Mutating a nanobody against a PqqD family protein from Methylomonas

The surface covered by the nanobody in this study belonged to an HPr-rel-A system PqqD family protein from Methylomonas. It combined largely hydrophobic strands, an adjoining helical face and loops bearing aromatic and acidic side chains. Nothing was measured at the bench, and all structures and effects on binding described here were computational predictions.

Target sequence, possibly a single domain of the protein: MQLNYWPIFINNFIVVKWNIYQSFPIQLAFFDDQIVVFHHGSGETHLLDKNASLILSTIMESEVPICEPALLGMAIEAGLGSVDSQTLAGVLGALQNLQIIEKI

Starting nanobody sequence: QVQLVESGGGLVQPGGSLRLSCAASGFTIRNYRMGWYRQAPGKQRELVARFNHFGVTIYADSVKGRFTISGDNAKNTVYLQMNSLKPEDTAVYYCNAYDLRYINGGGDDDYWGQGTQVTVSS

Structure prediction before any mutation:
Amino acid sequence: MQLNYWPIFINNFIVVKWNIYQSFPIQLAFFDDQIVVFHHGSGETHLLDKNASLILSTIMESEVPICEPALLGMAIEAGLGSVDSQTLAGVLGALQNLQIIEKI
Amino acid sequence: QVQLVESGGGLVQPGGSLRLSCAASGFTIRNYRMGWYRQAPGKQRELVARFNHFGVTIYADSVKGRFTISGDNAKNTVYLQMNSLKPEDTAVYYCNAYDLRYINGGGDDDYWGQGTQVTVSS
């Protein structure tokens, strides 16, 4: 019998937090309100839209992994427009799939 | 070649205000994370405030509501407005610039100023 600890213990004791992906270098170029990311692991180049750029920039400024409510608050203060939690989750999922950020 | 020069420190009574300036040369602050750190005698250097190109700002909890960081890209200068100063704000204040163009790649340079003393005392 295999015990399934992952979902229960994560939900009960650990808040999901986000950080820059640690395993590969990335290069950034800044254009107006957007970031171009070159990922040395995949060899791919990505132009992030305004919201994704600001969200990534906010994660980069945190000295510690950051939870979504704090991230949303900081990004709104920095100029993120009207963005709900579902849109934020979508942006985070996309950045995670590109291996630019990771859950802690 | 690359230089950060702090100014505006001094002796001030508790409750007073100071405005620090950090003039940068040899690079454009627009592409850097600019910040202020401080170090009191016998303590580790700690972040006071920083901001980046997108306007994302971070303040130490001990200075929130009292200190304001800002930048002037035309003058290539970063400021720290310090209000309601307390004796525990006494420290050498350092300007810092961090190049954000490379993450996890090594070779990125931090630039530091020489520091400016702030003393809050009766």

Residues are numbered sequentially along each chain, not by an antibody scheme, and belong to the binder unless identified as the target's.

In the starting model, R33 of CDR1 and R50 of CDR2 formed salt bridges with target E61, and R50 also paired with target E63. The CDR2 residues N52, F54, V56 and I58 lay against the helical face, while H53 hydrogen-bonded to the backbone of target D32. CDR3 ran alongside a strand, where the main chain of R101 and I103 bonded to that of target L28 and I26, respectively. A script chose the mutations, and each trial was built on, and compared with, the best design so far.

The first trial, R33V with R101Y, was predicted to weaken binding greatly. Besides its salt bridge, R33 had bonded to the backbone of target M60, and R101 had rested against target F30. The variant could not be placed reliably, so its new contacts were unknown. Valine has neither the charge nor the reach of arginine, which offered a plausible explanation, although the tyrosine may also have contributed.

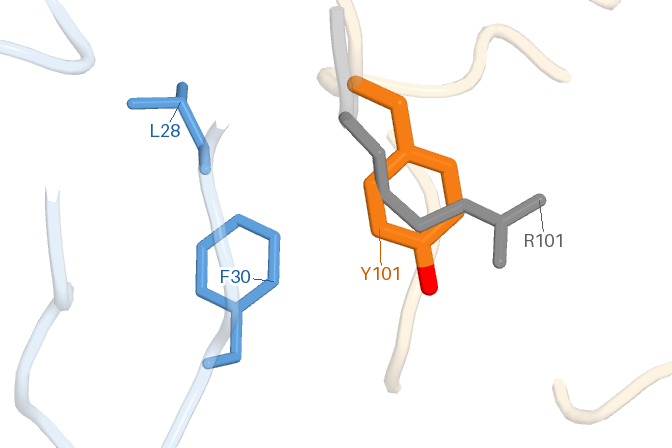
R101Y is shown beside target L28 and F30, with the old side chain in gray, the new one in orange and target residues in blue. Dashes in these pictures mark polar contacts in a single prediction; only those that persist from model to model count as bonds in the text.

The second trial combined N31L, F54Y, Y102V and I103F, and underperformed severely in silico. N31 had only grazed target F30, and Y102 had leaned on target Q27. F54, however, had been enclosed by target F30, D33, I35, S53, L54 and S57, and I103 had fitted against target I26 and L28. No dependable complex emerged. An added hydroxyl at 54 or a ring at 103 may have crowded these sites, but the effects could not be separated.

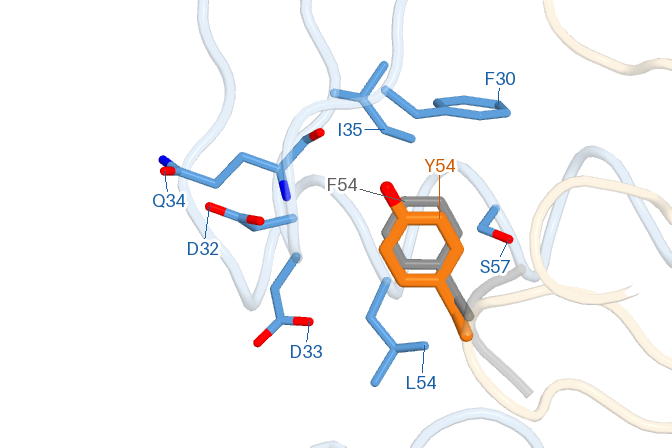
F54Y is shown among target F30, D32, D33, Q34, I35, L54 and S57.

In the third trial, G55N and D110N were predicted to strengthen binding, and both were carried forward. Position 55 in CDR2 brushed target A78 before and after mutation, while position 110 in CDR3 made no lasting contact in either form. The contacts therefore did not explain the gain. Removing a negative charge might have suited a partly acidic surface, but D110N was never tested alone.

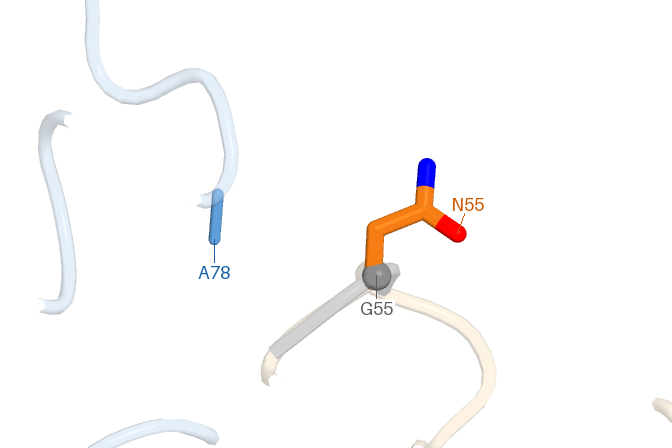
G55N is shown next to target A78.

The fourth trial, L100Y with R101K, left predicted binding essentially unchanged and was not adopted. The tyrosine covered target F30 and M60 as the leucine had. The lysine retained the main-chain bond to target L28, which requires no particular side chain, but lost contact with target F30. Elsewhere, I103 reached target M60, while R33 lost its bond to that residue's backbone. This part of CDR3 appeared to tolerate a large hydrophobic residue followed by a long basic one.

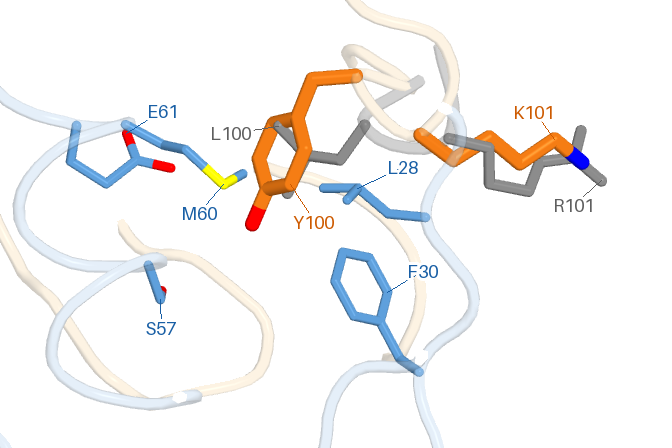
L100Y and R101K are shown with target L28, F30, S57, M60 and E61.

N52T and I103M, in the fifth trial, were predicted to impair binding sharply. In the starting model, N52 had hydrogen-bonded to target S57 and E61, and I103 had supplied both backbone pairing and hydrophobic contact at the strand. The variant's position on the target was uncertain. Threonine may have been too short to replace the amide, or flexible methionine may have fitted less well than branched isoleucine.

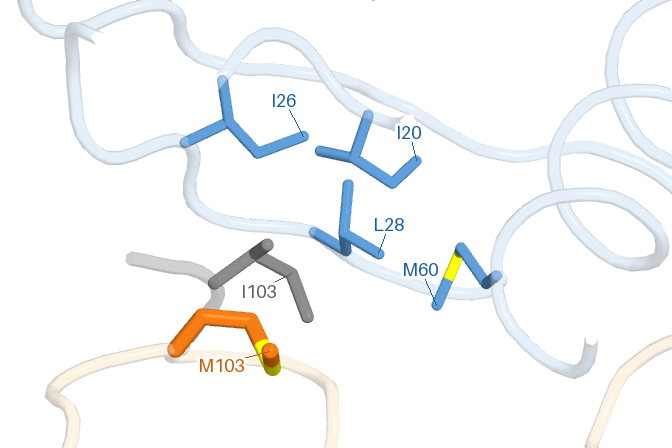
I103M is shown with target I20, I26, L28 and M60, the variant being laid onto the earlier design's pose.

The sixth trial introduced N31R and G105R, and underperformed in silico. N31 had lightly touched target F30, as G105 had target P25, whereas neither arginine found a steady partner. I58 settled against target E61, but I103 lost its main-chain bond to target I26. That lost pairing may have been the cost, and added positive charge was evidently not sufficient for a gain.

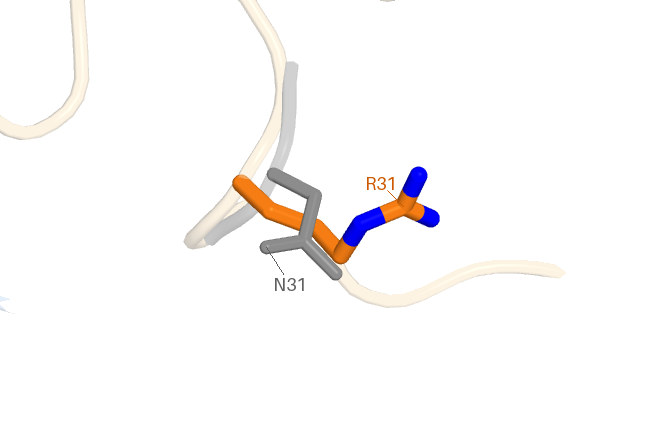
N31R is shown with the old binder laid onto the new pose and no target residue near enough to draw.

The seventh trial, V56Y with R101M, was predicted to weaken binding substantially. V56 had nestled among target S57, T58, E61 and A78, and R101 had contacted target L28 and F30. No trustworthy arrangement was obtained for the variant. A tyrosine ring may have been too large for the valine's place on the helices, although the loss of the arginine remained an alternative cause.

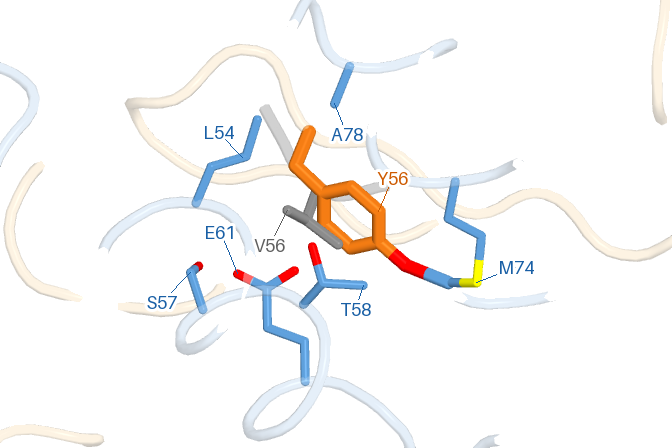
V56Y is shown among target L54, S57, T58, E61, M74 and A78.

In the eighth trial, N52D, I58R, L100V and I103W underperformed by a wide margin in silico. The variant could not be positioned with confidence, leaving only the old contacts as a guide. Aspartate at 52 would have faced the like charge of target E61, and arginine at 58 replaced a marginal contact with target E61 and M74. Valine at 100 might have fallen short of target F30 and M60, while tryptophan at 103 might have crowded target I26 and L28. Any of these could have contributed.

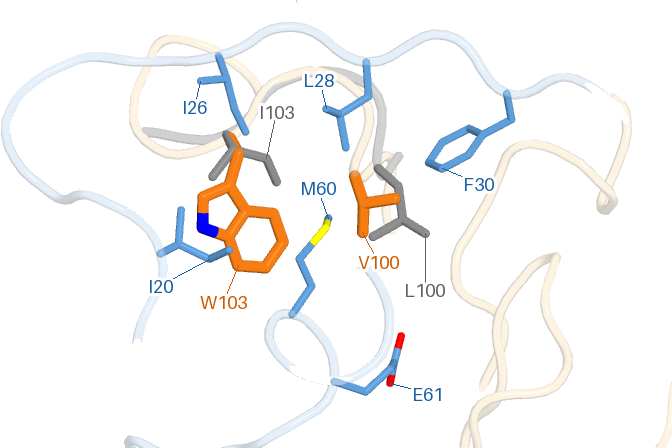
I103W and L100V are shown with target I20, I26, L28, F30, M60 and E61.

The ninth trial, comprising N31D, Y98H, I103V and G105S, was predicted to improve binding, and all four mutations entered the best design so far. V103 preserved the backbone bond to target I26 and the hydrophobic contact with target I26 and L28, suggesting that a small branched side chain sufficed. D31 and S105 remained at the fringes of target F30 and P25, respectively, and position 98 stayed out of steady contact. R30 lost a salt bridge with target D32. These contacts did not account for the improvement, and no single mutation could be credited.

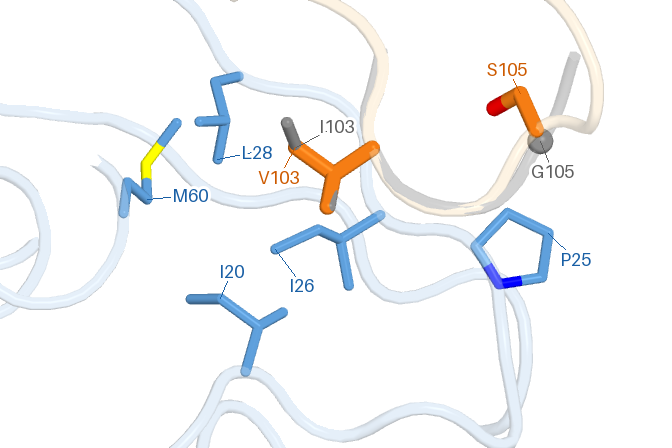
I103V and G105S are shown with target I20, P25, I26, L28 and M60.

R33P and R50W, in the tenth trial, were predicted to impair binding severely. They removed the arginines that had paired with target E61 and E63, and no reliable binding geometry remained. Neither replacement can form a salt bridge, so the acidic patch had probably lost its complement. Proline could also have distorted the end of CDR1.

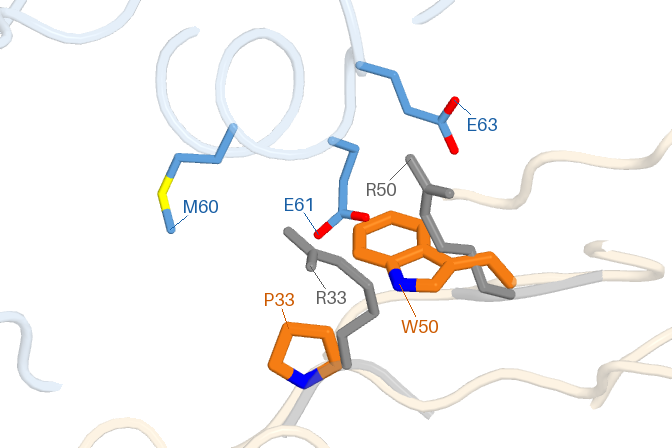
R50W and R33P are shown with target M60, E61 and E63, the variant being laid onto the earlier design's pose.

The eleventh trial, I29F with G107I, outperformed the best design so far in silico and replaced it. Neither position 29 in CDR1 nor position 107 in CDR3 touched the target steadily, before or after. The binder's R30, however, now lay against target F30 and bonded to its backbone, while V56 lost contact with target S57 and N104 lost a bond to the backbone of target F24. The benefit was probably indirect, perhaps arising from a change in loop shape that presented R30 more favorably.

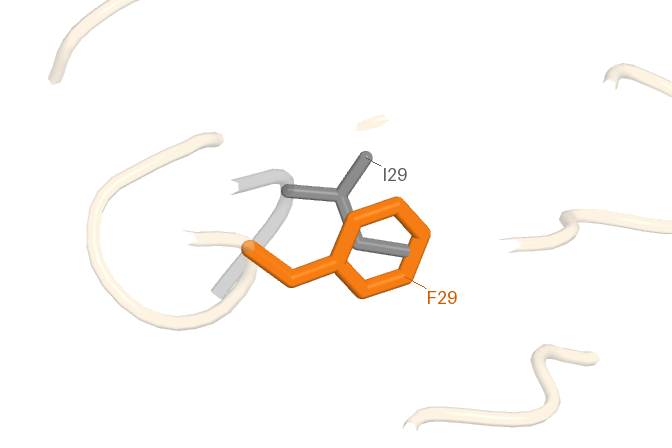
I29F is shown with no target residue close enough to be drawn.

The twelfth trial combined D31P, N55G, I107D and D109Y, and was predicted to weaken binding markedly. Proline gave up the faint contact of D31 with target F30, position 55 still skimmed target A78, and positions 107 and 109 remained without steady partners. Nearby, R30 lost its hold on target F30, and H53 its bond to the backbone of target F31. Proline restricts the main chain and may have displaced its neighbor, although the trial also altered two positions from earlier gains.

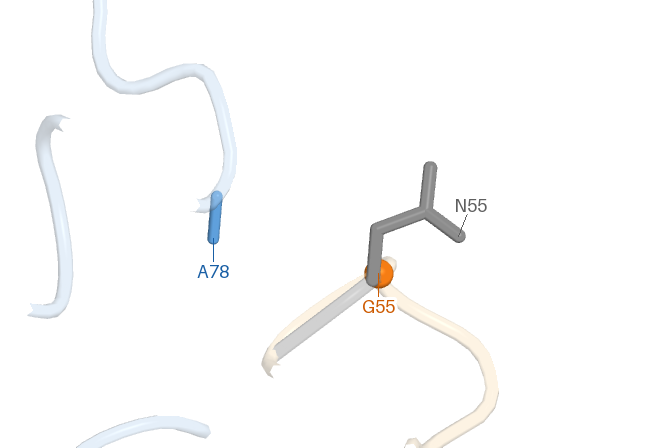
N55G is shown next to target A78.

In the thirteenth trial, Y102I and N104S underperformed heavily in silico. The tyrosine had lain against target Q27, whereas isoleucine scarcely reached target I26 and Q27. N104 had bonded to the backbone of target Y21, and serine instead touched target P25. The loss of a broad aromatic surface, of a polar anchor, or of both may have loosened CDR3.

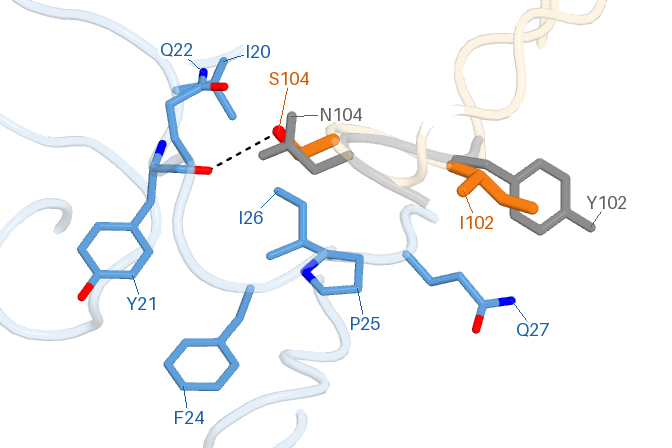
N104S and Y102I are shown with target I20, Y21, Q22, F24, P25, I26 and Q27.

The fourteenth trial, with R30N, D31S, R33K and V56Y, was predicted to impair binding greatly. K33 kept the salt bridge to target E61, and S31 remained peripheral. N30 merely grazed target F30, where arginine had engaged target F30 and F31. Y56 retained target A78 but exchanged target T58 and E61 for target L54. H53 also lost its bonds to the backbone of target F31 and D32, and R101 its contact with target F30. New contacts from R50 to target E61 and from H53 to target F30 apparently did not compensate. The shorter residue at 30 and the bulkier one at 56 were the likeliest causes, the latter being consistent with the seventh trial.

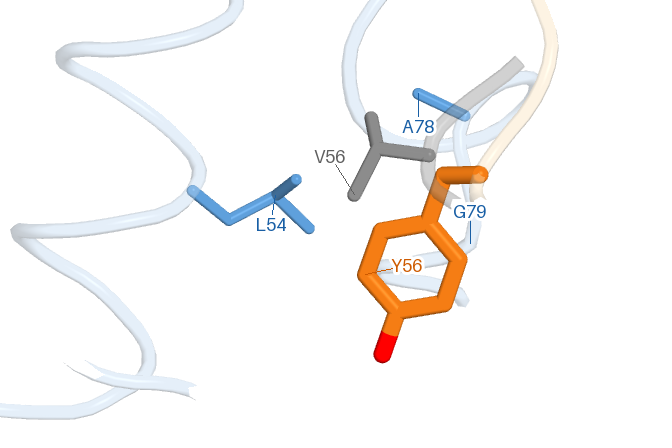
V56Y is shown with target L54, A78 and G79, the old binder being laid onto the new pose.

V56I and N104S, in the fifteenth trial, performed on a par with the best design so far in silico and were not retained. Isoleucine kept the valine's contacts and added target L54 and S57. Serine this time preserved the bond to target Y21 and touched target Q22, while V103 reached target I20 and S105 settled on target P25. More contact thus brought no predicted advantage. The result also pointed to Y102I as the main liability in the thirteenth trial, unless V56I had masked a cost of the serine.

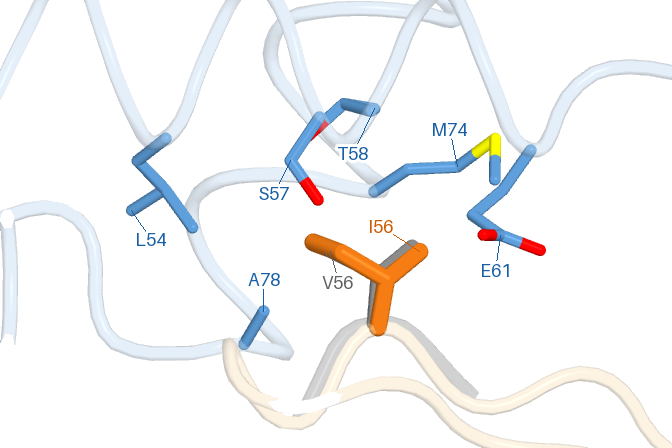
V56I is shown among target L54, S57, T58, E61, M74 and A78.

The sixteenth trial, F54L with N104V, was predicted to weaken binding sharply. Leucine still met target D33, I35, S53 and L54, but no longer target F30, Q34 or S57, suggesting that it filled the phenyl ring's site incompletely. Valine at 104, lacking a polar group, lost the bond to target Y21. H53 also lost its bond to target F31, although V56 gained contact with target S57 and I58 with target M74. Either mutation could have driven the decline.

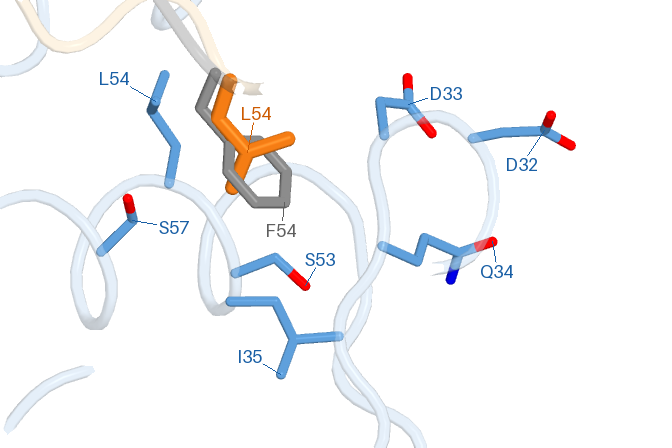
F54L is shown among target D32, D33, Q34, I35, S53, L54 and S57.

In the seventeenth trial, D31P and H53R underperformed severely in silico. H53 had bonded to the backbone of target F31 and D32, whereas arginine only rested on target F30. P31 made no steady contact and, as in the twelfth trial, R30 disengaged from target F30, supporting the inference that proline disturbed CDR1. Y32 gained contacts with target F30, M60 and E61, and F54 lost target S53, which suggested a wider rearrangement.

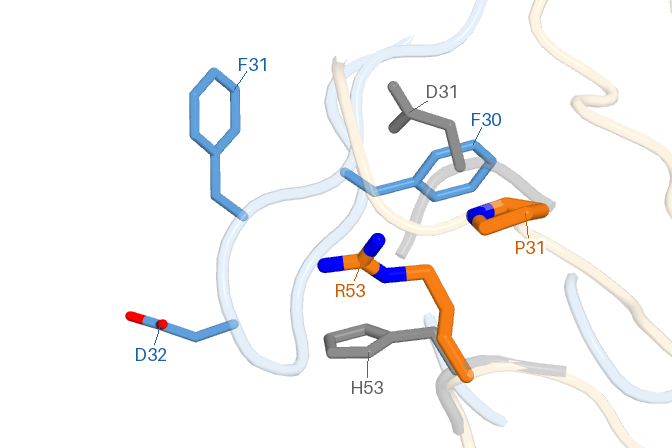
H53R and D31P are shown with target F30, F31 and D32.

The best design overall was that of the eleventh trial, carrying I29F, N31D, G55N, Y98H, I103V, G105S, G107I and D110N. It far outperformed the starting nanobody in silico, and its interface was modelled with confidence.

Final nanobody sequence: QVQLVESGGGLVQPGGSLRLSCAASGFTFRDYRMGWYRQAPGKQRELVARFNHFNVTIYADSVKGRFTISGDNAKNTVYLQMNSLKPEDTAVYYCNAHDLRYVNSGIDDNYWGQGTQVTVSS

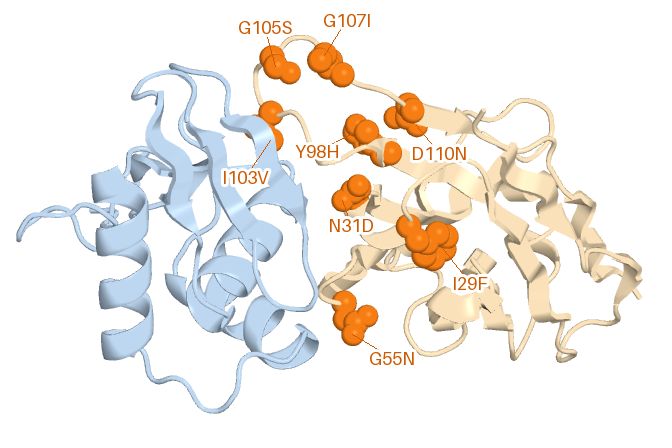
The whole final complex is shown with the target in pale blue, the binder in pale orange and side chains that differ from the start as orange spheres.

Taken together, the predictions favored a binder that met the acidic patch at target E61 and E63 with basic residues at 33 and 50 and a neutral amide at 52. Beside the helices they favored phenylalanine at 54 and valine or isoleucine at 56. R30 and H53 engaged the backbone from target F30 to D32. Along the strand, the preferred CDR3 paired its main chain with target I26 and L28, and carried leucine or tyrosine at 100, arginine or lysine at 101, tyrosine at 102, valine or isoleucine at 103 and a small hydrogen-bonding residue at 104.

The predictions disfavored variants with proline in CDR1, uncharged replacements at 33 or 50, a different side chain at 54, or bulkier residues such as tyrosine at 56 and tryptophan at 103. Because mutations were always tested in groups, these preferences remained inferences. The predicted gains came from designs that preserved the chemistry of the central contacts while varying residues at the edge of the interface or outside it.